Researcher: The target is a glutathione transferase from Lampyrinae fireflies, and the site is a surface of helices and loops with both hydrophobic and charged side chains.

The target sequence is: MSEKHLQKGSAFPAKSDDGKWRLYSMQYCPYAQRARIILALKNVPHEIVNVNTTNKPEWFLELNSLGKVPVLDTGSSIIPESLVICDYLDEIFPEPPLHSKDEQRRERDAALLKEFDEFLTIYHGGIRSQDEASYPACVQELTTRVAKFDEELRKRGTYFGGEKPQMIDFMLWPWAERAPIASQIFKENFPDATVFPSLYSWCAKMRVNPVLQDTKTDFRKQLKFYELYRCGGFIDYDMPI

The starting minibinder, 74 residues long, is: MKYDDKMSDEELDELLEEMIEMAESGDEEDIEEVRKAFKNSDVRYSAYKVARTSFKKLQRLMLAQAKVMGDDFF

Co-folded model of the target and the binder:
């Protein structure tokens, strides 16, 4: 699959007549990575079309007026929202099952993902901020919120899914993968391994998962992306490193 | 407009239609209320989950969100 990010003025890439689904993505997007992970885990025949979200193709805005990625094209539907996409994939392709059969556990997982969405609002605001004096307070707030996840792992064991990773593990992972970049930007030790040993043990187990290895992003390109992301404006996602 | 995490799919579909109509209304109080709804991740998840079986509803919902939320990088 081409890594090239299609821009304004590009032609709509023709869909193959072989029944493959299509994921509209951007290589460095953690939300799109959620979908890439589940598509790979479920062995769904698919193609990826990368788009430049800072210079969007006209055809992309026509099929998706939000102009965001990920978007899943099933042929009959154009589905945005990473969590909706991933749960849809688990419903259509039930093996392996990615949610607990226990309703209370499933409700708790949903609540944790809501907590995580609130964490991400603060996190991305901090990453974009040029006010370095605010970084220690930002990191302190993020640390307070992360503690809930470390405590949850102490109760659950190896994974948030228990003995095996489940949907919540995969939905959290793209940001855990990116944590070293965040620590560099904030110039703070975050998350602190001496405070959050369960989270670090979880990261070690997740990192060796073959699907997560196959869907990880190039660290040097990811670092460069975040350097540009903080500046705003146009980003050439295809730039050489 | 009310959201409850135990709503049926039919009730969520009615909520979705209400959100779209309010976003289209031009009324600043309606638009602000819909903006708050789209900021709530449970509401956003449920709305798109219900709409995902209808191309037309998905397009309308995406347009409504874009109208009231403006641009985001991600």
């Amino acid at each position: 699959m081409s890594e090239k990010h299609l821009q304004k003025g590009s032609a709509f890439p023709a869909k193959s007549d072989d029944g493959k689904w299509r994921l509209y993505s951007m290589q460095y997007c953690p939300y799109a990575q959620r979908a890439r992970i589940i598509l790979a885990l479920k062995n769904v025949p698919h193609e990826i079309v990368n788009v430049n979200t800072t210079n969007k193709p006209e055809w992309f805005l026509e099929l998706n007026s939000l102009g965001k990625v990920p978007v899943l094209d099933t042929g009959s539907s154009i589905i945005p929202e990473s969590l909706v996409i991933c749960d849809y994939l688990d419903e259509i392709f039930p093996e392996p099952p990615l949610h607990s059969k226990d309703e209370q556990r499933r409700e708790r997982d949903a609540a944790l993902l809501k907590e995580f969405d609130e964490f991400l609002t603060i996190y991305h605001g901090g990453i974009r901020s040029q006010d370095e004096a605010s970084y220690p307070a930002c990191v302190q707030e993020l640390t307070t919120r992360v503690a809930k996840f470390d405590e949850e792992l102490r109760k659950r064991g190896t994974y948030f899914g228990g003995e095996k990773p489940q949907m919540i593990d995969f939905m959290l992972w793209p940001w855990a993968e990116r944590a070293p970049i965040a620590s560099q930007i904030f110039k703070e030790n975050f998350p602190d391994a001496t405070v959050f040993p369960s989270l670090y043990s979880w990261c070690a187990k997740m990192r060796v998962n073959p699907v997560l290895q196959d869907t990880k992003t190039d660290f040097r390109k990811q670092l460069k992306f975040y350097e540009l992301y903080r500046c705003g404006g146009f980003i050439d996602y295809d730039m050489p490193i | 407009m009310k959201y409850d995490d135990k709503m049926s799919d039919e009730e969520l579909d009615e909520l979705l239609e209400e959100m779209i109509e309010m976003a289209e209304s031009g009324d600043e109080e309606d638009i602000e209320e819909v903006r708050k709804a789209f900021k709530n991740s449970d509401v956003r998840y449920s709305a798109y989950k219900v709409a995902r079986t209808s191309f037309k509803k998905l397009q309308r919902l995406m347009l409504a969100q874009a109208k009231v939320m403006g641009d985001d990088f991600f």

Modeller: Every structure and binding outcome here is a computer prediction, with no measurement behind it. Each round alters the incumbent, the best design so far.

Researcher: What happens on swapping the binder's arginine 44 to methionine?

Modeller: It is predicted to bind worse. Arg44, on helix 3, forms salt bridges with target Glu81 and Asp117, while the variant has no reliable placement. Neutral methionine probably cannot satisfy that acidic patch.

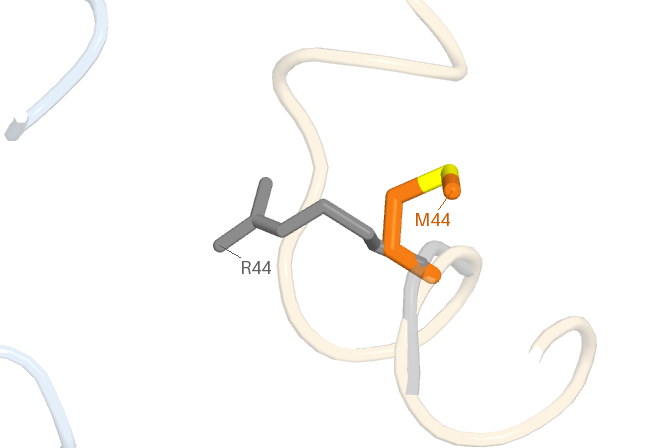
Arginine 44 to methionine, with the old binder overlaid on the new pose: old side chains are gray, new ones orange and target residues blue, though none is near enough here. Each close-up shows one of several predicted models, with close polar atoms joined by dashes; the description keeps to bonds found in a majority of the models.

Researcher: And arginine 52 to isoleucine, on the same helix?

Modeller: The modelled interaction gets weaker. Arg52 lies against target Ile79 and Tyr88 and pairs with Glu91. Isoleucine cannot make that salt bridge, but the uncertain pose leaves the cause open.

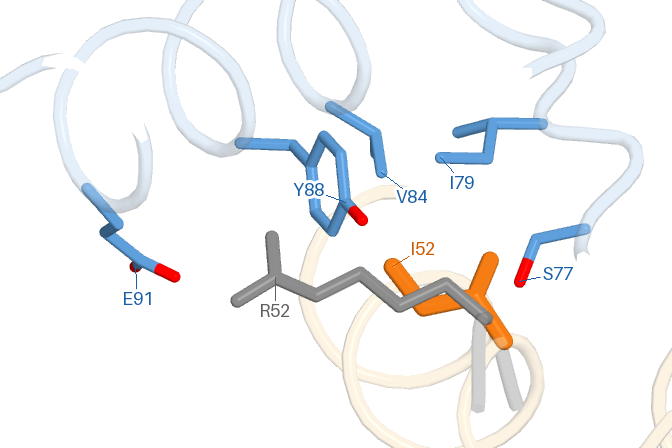
Arginine 52 to isoleucine, with target Ser77, Ile79, Tyr88 and Glu91.

Researcher: What about aspartate 5 to lysine with phenylalanine 73 to proline?

Modeller: Together they are predicted to strengthen binding, and both enter the incumbent. Loop position 5 has no lasting target contact either way. In the tail, Phe73 touches target Thr54, Phe225, Tyr229 and Ile235, whereas proline keeps only Tyr229. Elsewhere, binder Asn40 gains a hydrogen bond to target Lys114, and Arg52 loses its backbone bond to target Ser77. Proline may stiffen the tail usefully, but neither swap can be credited alone.

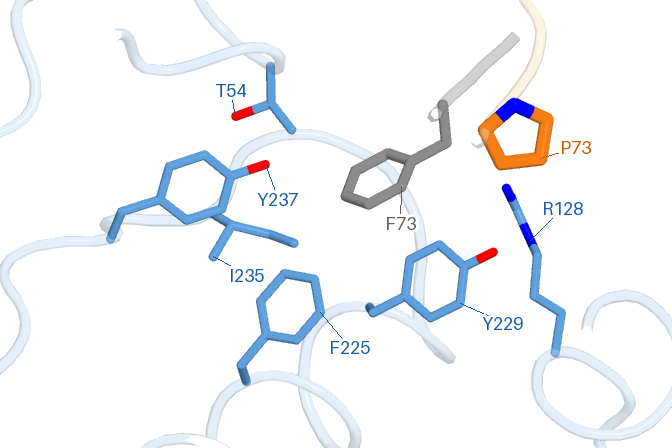
Phenylalanine 73 to proline, with target Thr54, Phe225, Tyr229 and Ile235.

Researcher: How does isoleucine 20 to leucine fare?

Modeller: It is predicted to be damaging. Neither residue, on helix 1, steadily touches the target, yet binder Arg44 loses its salt bridge to target Glu81. Altered packing within the binder might be responsible.

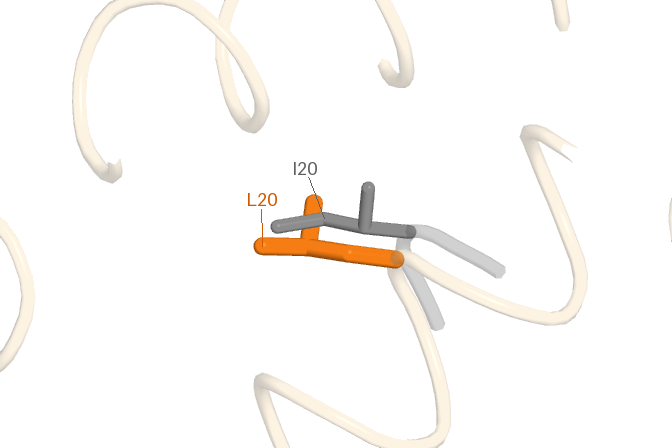
Isoleucine 20 to leucine, with no target residue near enough to draw.

Researcher: Glutamine 65 to leucine?

Modeller: That variant is predicted to bind far worse. Gln65, on helix 4, rests against target Leu66. Leucine might seem a natural partner there, but no dependable pose emerges, and the contacts do not explain why.

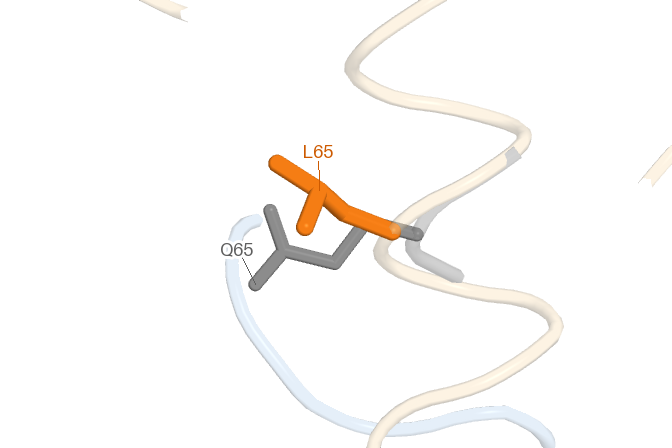
Glutamine 65 to leucine, with the old binder overlaid on the new pose and no target residue in range.

Researcher: What does arginine 52 to asparagine do?

Modeller: It is predicted to weaken binding greatly, leaving the placement unresolved. Asparagine is short and neutral, so it probably loses arginine's reach to target Tyr88 and Glu91 while offering little hydrophobic surface in return.

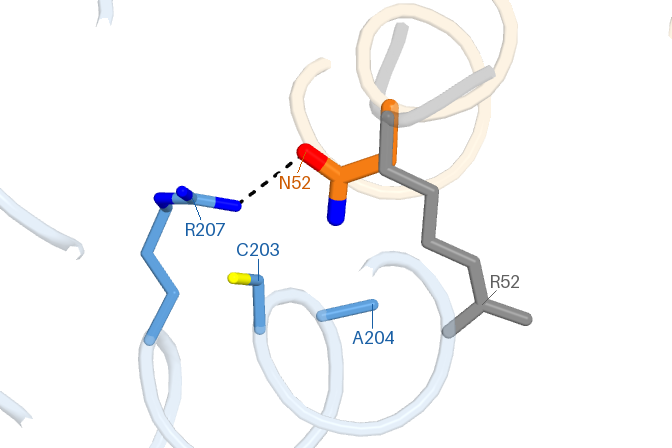
Arginine 52 to asparagine, with the old binder overlaid on the new pose near target Cys203, Ala204 and Arg207.

Researcher: And leucine 58 to tyrosine?

Modeller: The modelled interaction gets much weaker. Leu58, on helix 4, sits against target Pro80. The variant has no trustworthy pose, perhaps because a large ring with a hydroxyl fits poorly in that space.

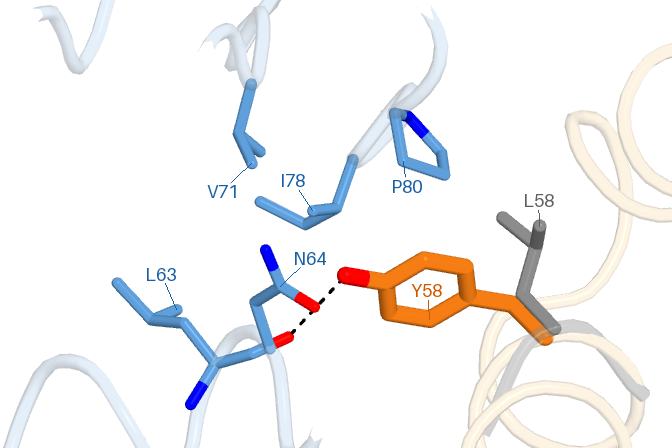
Leucine 58 to tyrosine, with target Leu63, Ile78 and Pro80.

Researcher: Suppose we change serine 41 to alanine and methionine 62 to phenylalanine.

Modeller: The pair is predicted to be very damaging, with no clear binding arrangement. Ser41, on helix 3, meets target Asp117, while Met62, on helix 4, fits among target Asn64, Leu66 and Pro80. A rigid ring may crowd that spot, though either swap could be responsible.

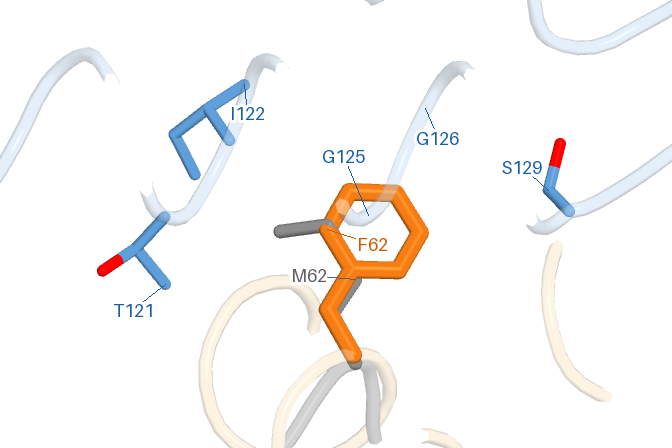
Methionine 62 to phenylalanine, with the old binder overlaid on the new pose near target Thr121, Ile122 and Ser129.

Researcher: What about the terminal residue, phenylalanine 74 to histidine?

Modeller: This is predicted to bind much worse. Phe74 nestles among target Cys29, Pro30, Tyr31, His124, Phe225 and Tyr229. The new pose is uncertain, but a smaller, more polar ring plausibly suits this aromatic pocket poorly.

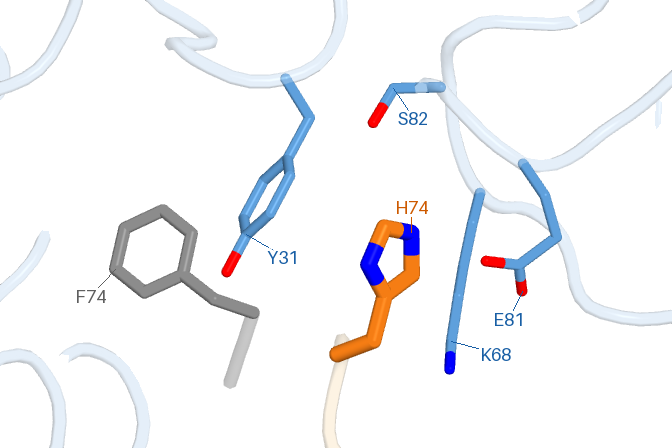
Phenylalanine 74 to histidine, with the old binder overlaid on the new pose near target Tyr31, Lys68 and Glu81.

Researcher: Arginine 52 to leucine, together with proline 73 to glutamate?

Modeller: These swaps are predicted to weaken binding sharply, and the binder cannot be placed reliably. They remove the charge that pairs with target Glu91 and put an acid where proline touches target Tyr229. Their effects cannot be separated.

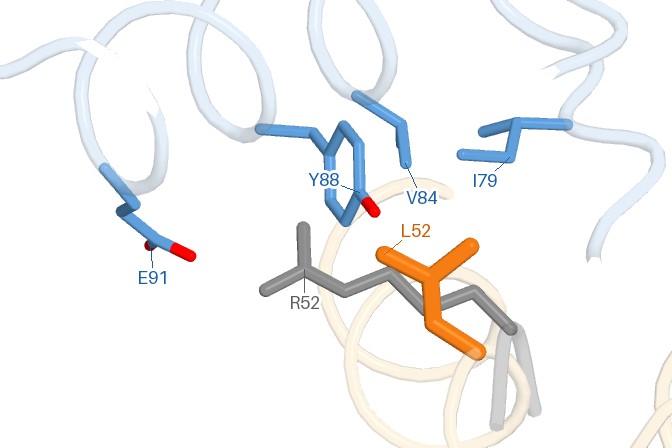
Arginine 52 to leucine, with target Ile79, Val84, Tyr88 and Glu91.

Researcher: How does arginine 52 to isoleucine fare on the present incumbent?

Modeller: Here it is predicted to be advantageous, and it is carried forward. Ile52 trades target Tyr88 and Glu91 for hydrophobic contact with Ile79, while binder Gln59 gains hydrogen bonding to target Ser65. The same swap ranks lower on the starting design, so its value apparently depends on position 5, position 73 or both.

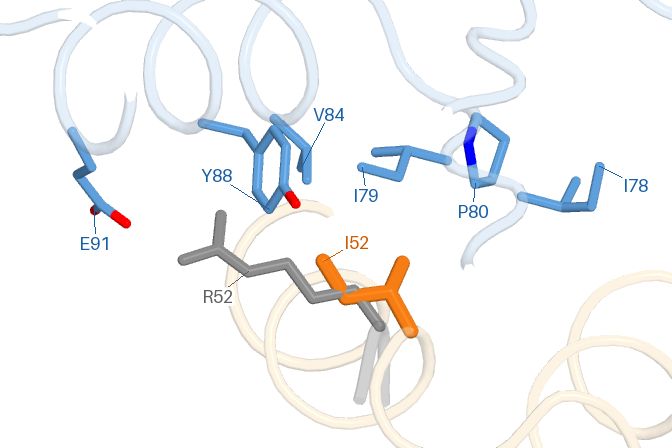
Arginine 52 to isoleucine, with target Ile78, Ile79, Tyr88 and Glu91.

Researcher: And tyrosine 45 to arginine?

Modeller: The modelled interaction becomes far weaker. Both side chains reach from helix 3 to target Leu83 and Val84, but arginine loses tyrosine's hydrogen bond to Asp87 and forms no salt bridge instead. Binder Asp42 also loses contact with target Lys114, and Phe74 its backbone bond to target Lys68. Tyrosine seems well matched to a greasy patch with an acidic edge.

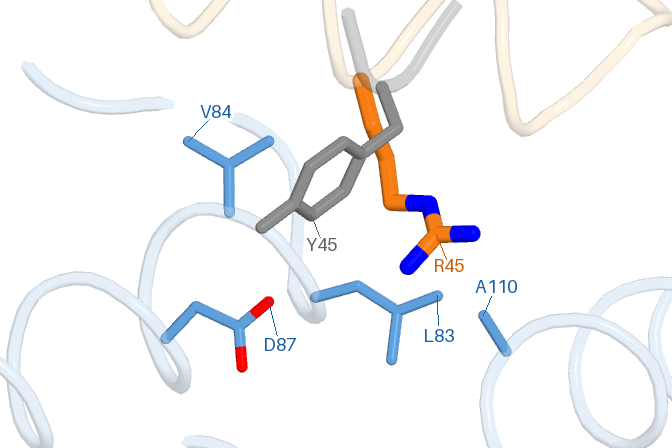
Tyrosine 45 to arginine, with target Leu83, Val84 and Asp87.

Researcher: What of lysine 39 to alanine with phenylalanine 74 to histidine?

Modeller: That combination is predicted to bind worse. Lys39, on helix 2, only grazes target Asp117, and alanine makes no lasting contact. His74 keeps target Tyr229 but loses the rest of the pocket and the backbone bond to Lys68. Histidine is the likelier cause, given its earlier round alone.

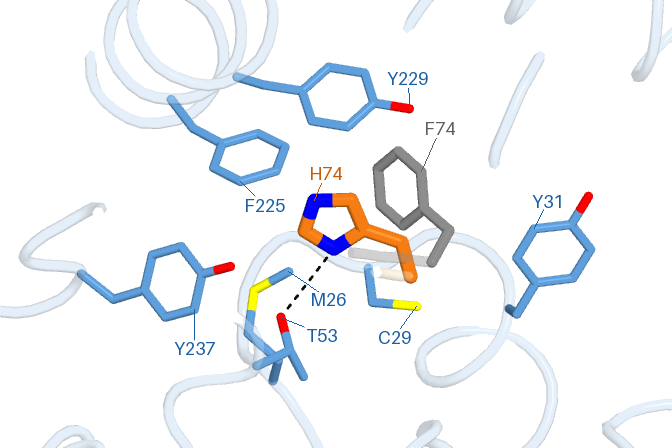
Phenylalanine 74 to histidine, with target Cys29, Tyr31, Phe225 and Tyr229.

Researcher: Asparagine 40 to aspartate, plus methionine 62 to asparagine?

Modeller: They are predicted to be tolerated, with binding about unchanged, so the incumbent stays. In its loop, Asp40 turns a glancing contact with target Lys114 into a salt bridge. Asn62 hydrogen-bonds to target Asn64 and still touches Leu66, but gives up Pro80. Polar gains may offset lost packing.

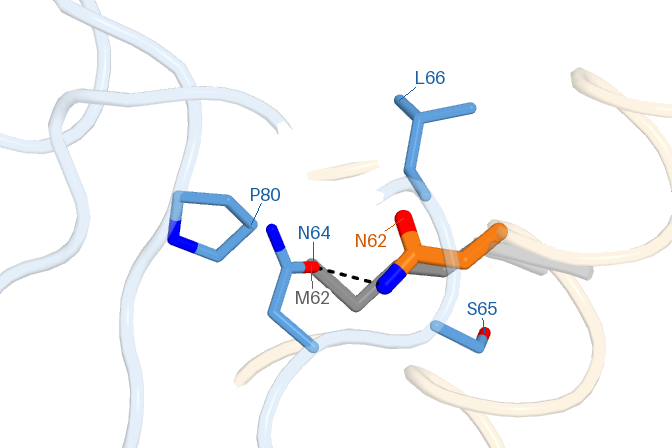
Methionine 62 to asparagine, with target Asn64, Ser65, Leu66 and Pro80.

Researcher: How about glutamine 65 to tryptophan and aspartate 72 to asparagine?

Modeller: The pair is predicted to be severely damaging, and no convincing pose results. Tryptophan adds bulk where Gln65 meets target Leu66, while asparagine removes a tail charge that brushes target Lys68 and Arg128. Either could matter.

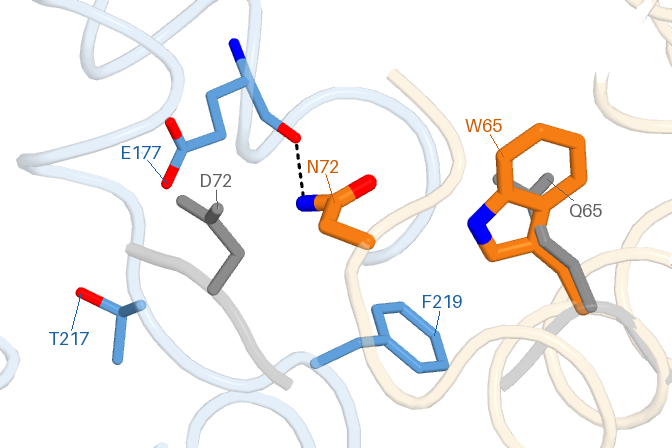
Glutamine 65 to tryptophan and aspartate 72 to asparagine, with the old binder overlaid on the new pose near target Glu177, Thr217 and Phe219.

Researcher: And the binder's leucine 63 to lysine?

Modeller: It is predicted to bind better and becomes the incumbent. Either residue, on helix 4, makes a backbone hydrogen bond to target Ser65, and binder Gln59 actually loses hydrogen bonding to that serine. The contacts do not explain the gain.

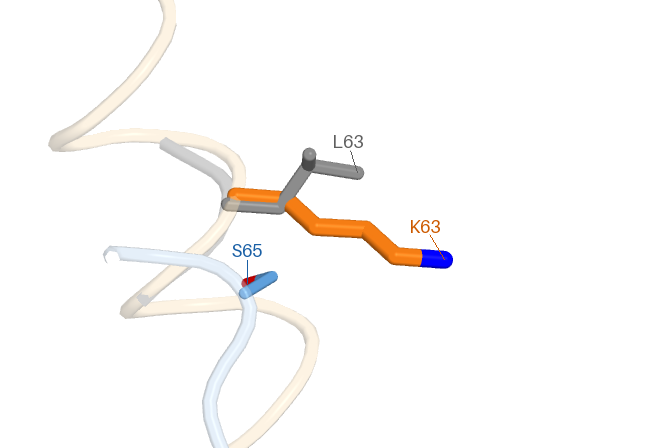
Leucine 63 to lysine, with target Ser65.

Researcher: Which design is best overall?

Modeller: The one combining aspartate 5 to lysine, arginine 52 to isoleucine, leucine 63 to lysine and phenylalanine 73 to proline. It is predicted to bind far better than the start, with a confidently modelled interface.

Its sequence is: MKYDKKMSDEELDELLEEMIEMAESGDEEDIEEVRKAFKNSDVRYSAYKVAITSFKKLQRLMKAQAKVMGDDPF

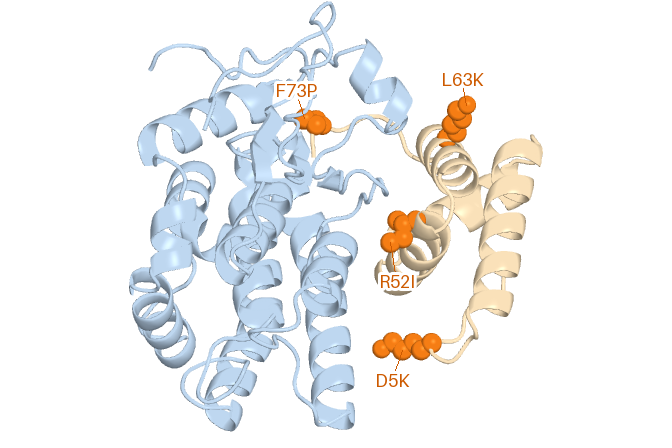
The whole final complex, with the target pale blue, the binder pale orange and side chains that differ from the start as orange spheres.

Researcher: So what does this target want from a binder?

Modeller: The predictions favor phenylalanine at binder position 74 for the aromatic pocket, tyrosine at 45 for target Leu83, Val84 and Asp87, and positively charged arginine at 44 for target Glu81 and Asp117. On helix 4, they favor a compact leucine at 58 against target Pro80, glutamine at 65 beside target Leu66, and lysine at 63. Isoleucine at 52 suits target Ile79, but comes out ahead only with binder Lys5 and Pro73 present. Position 62 accepts methionine, or asparagine when paired with binder Asp40.

They disfavor histidine at 74, arginine at 45, a neutral replacement at 44, tyrosine at 58, asparagine at 52 and leucine at 65. Large rings at 62 and 65 are suspect, though they appear only in paired swaps. Even away from the interface, as at 20, a conservative swap can weaken predicted binding.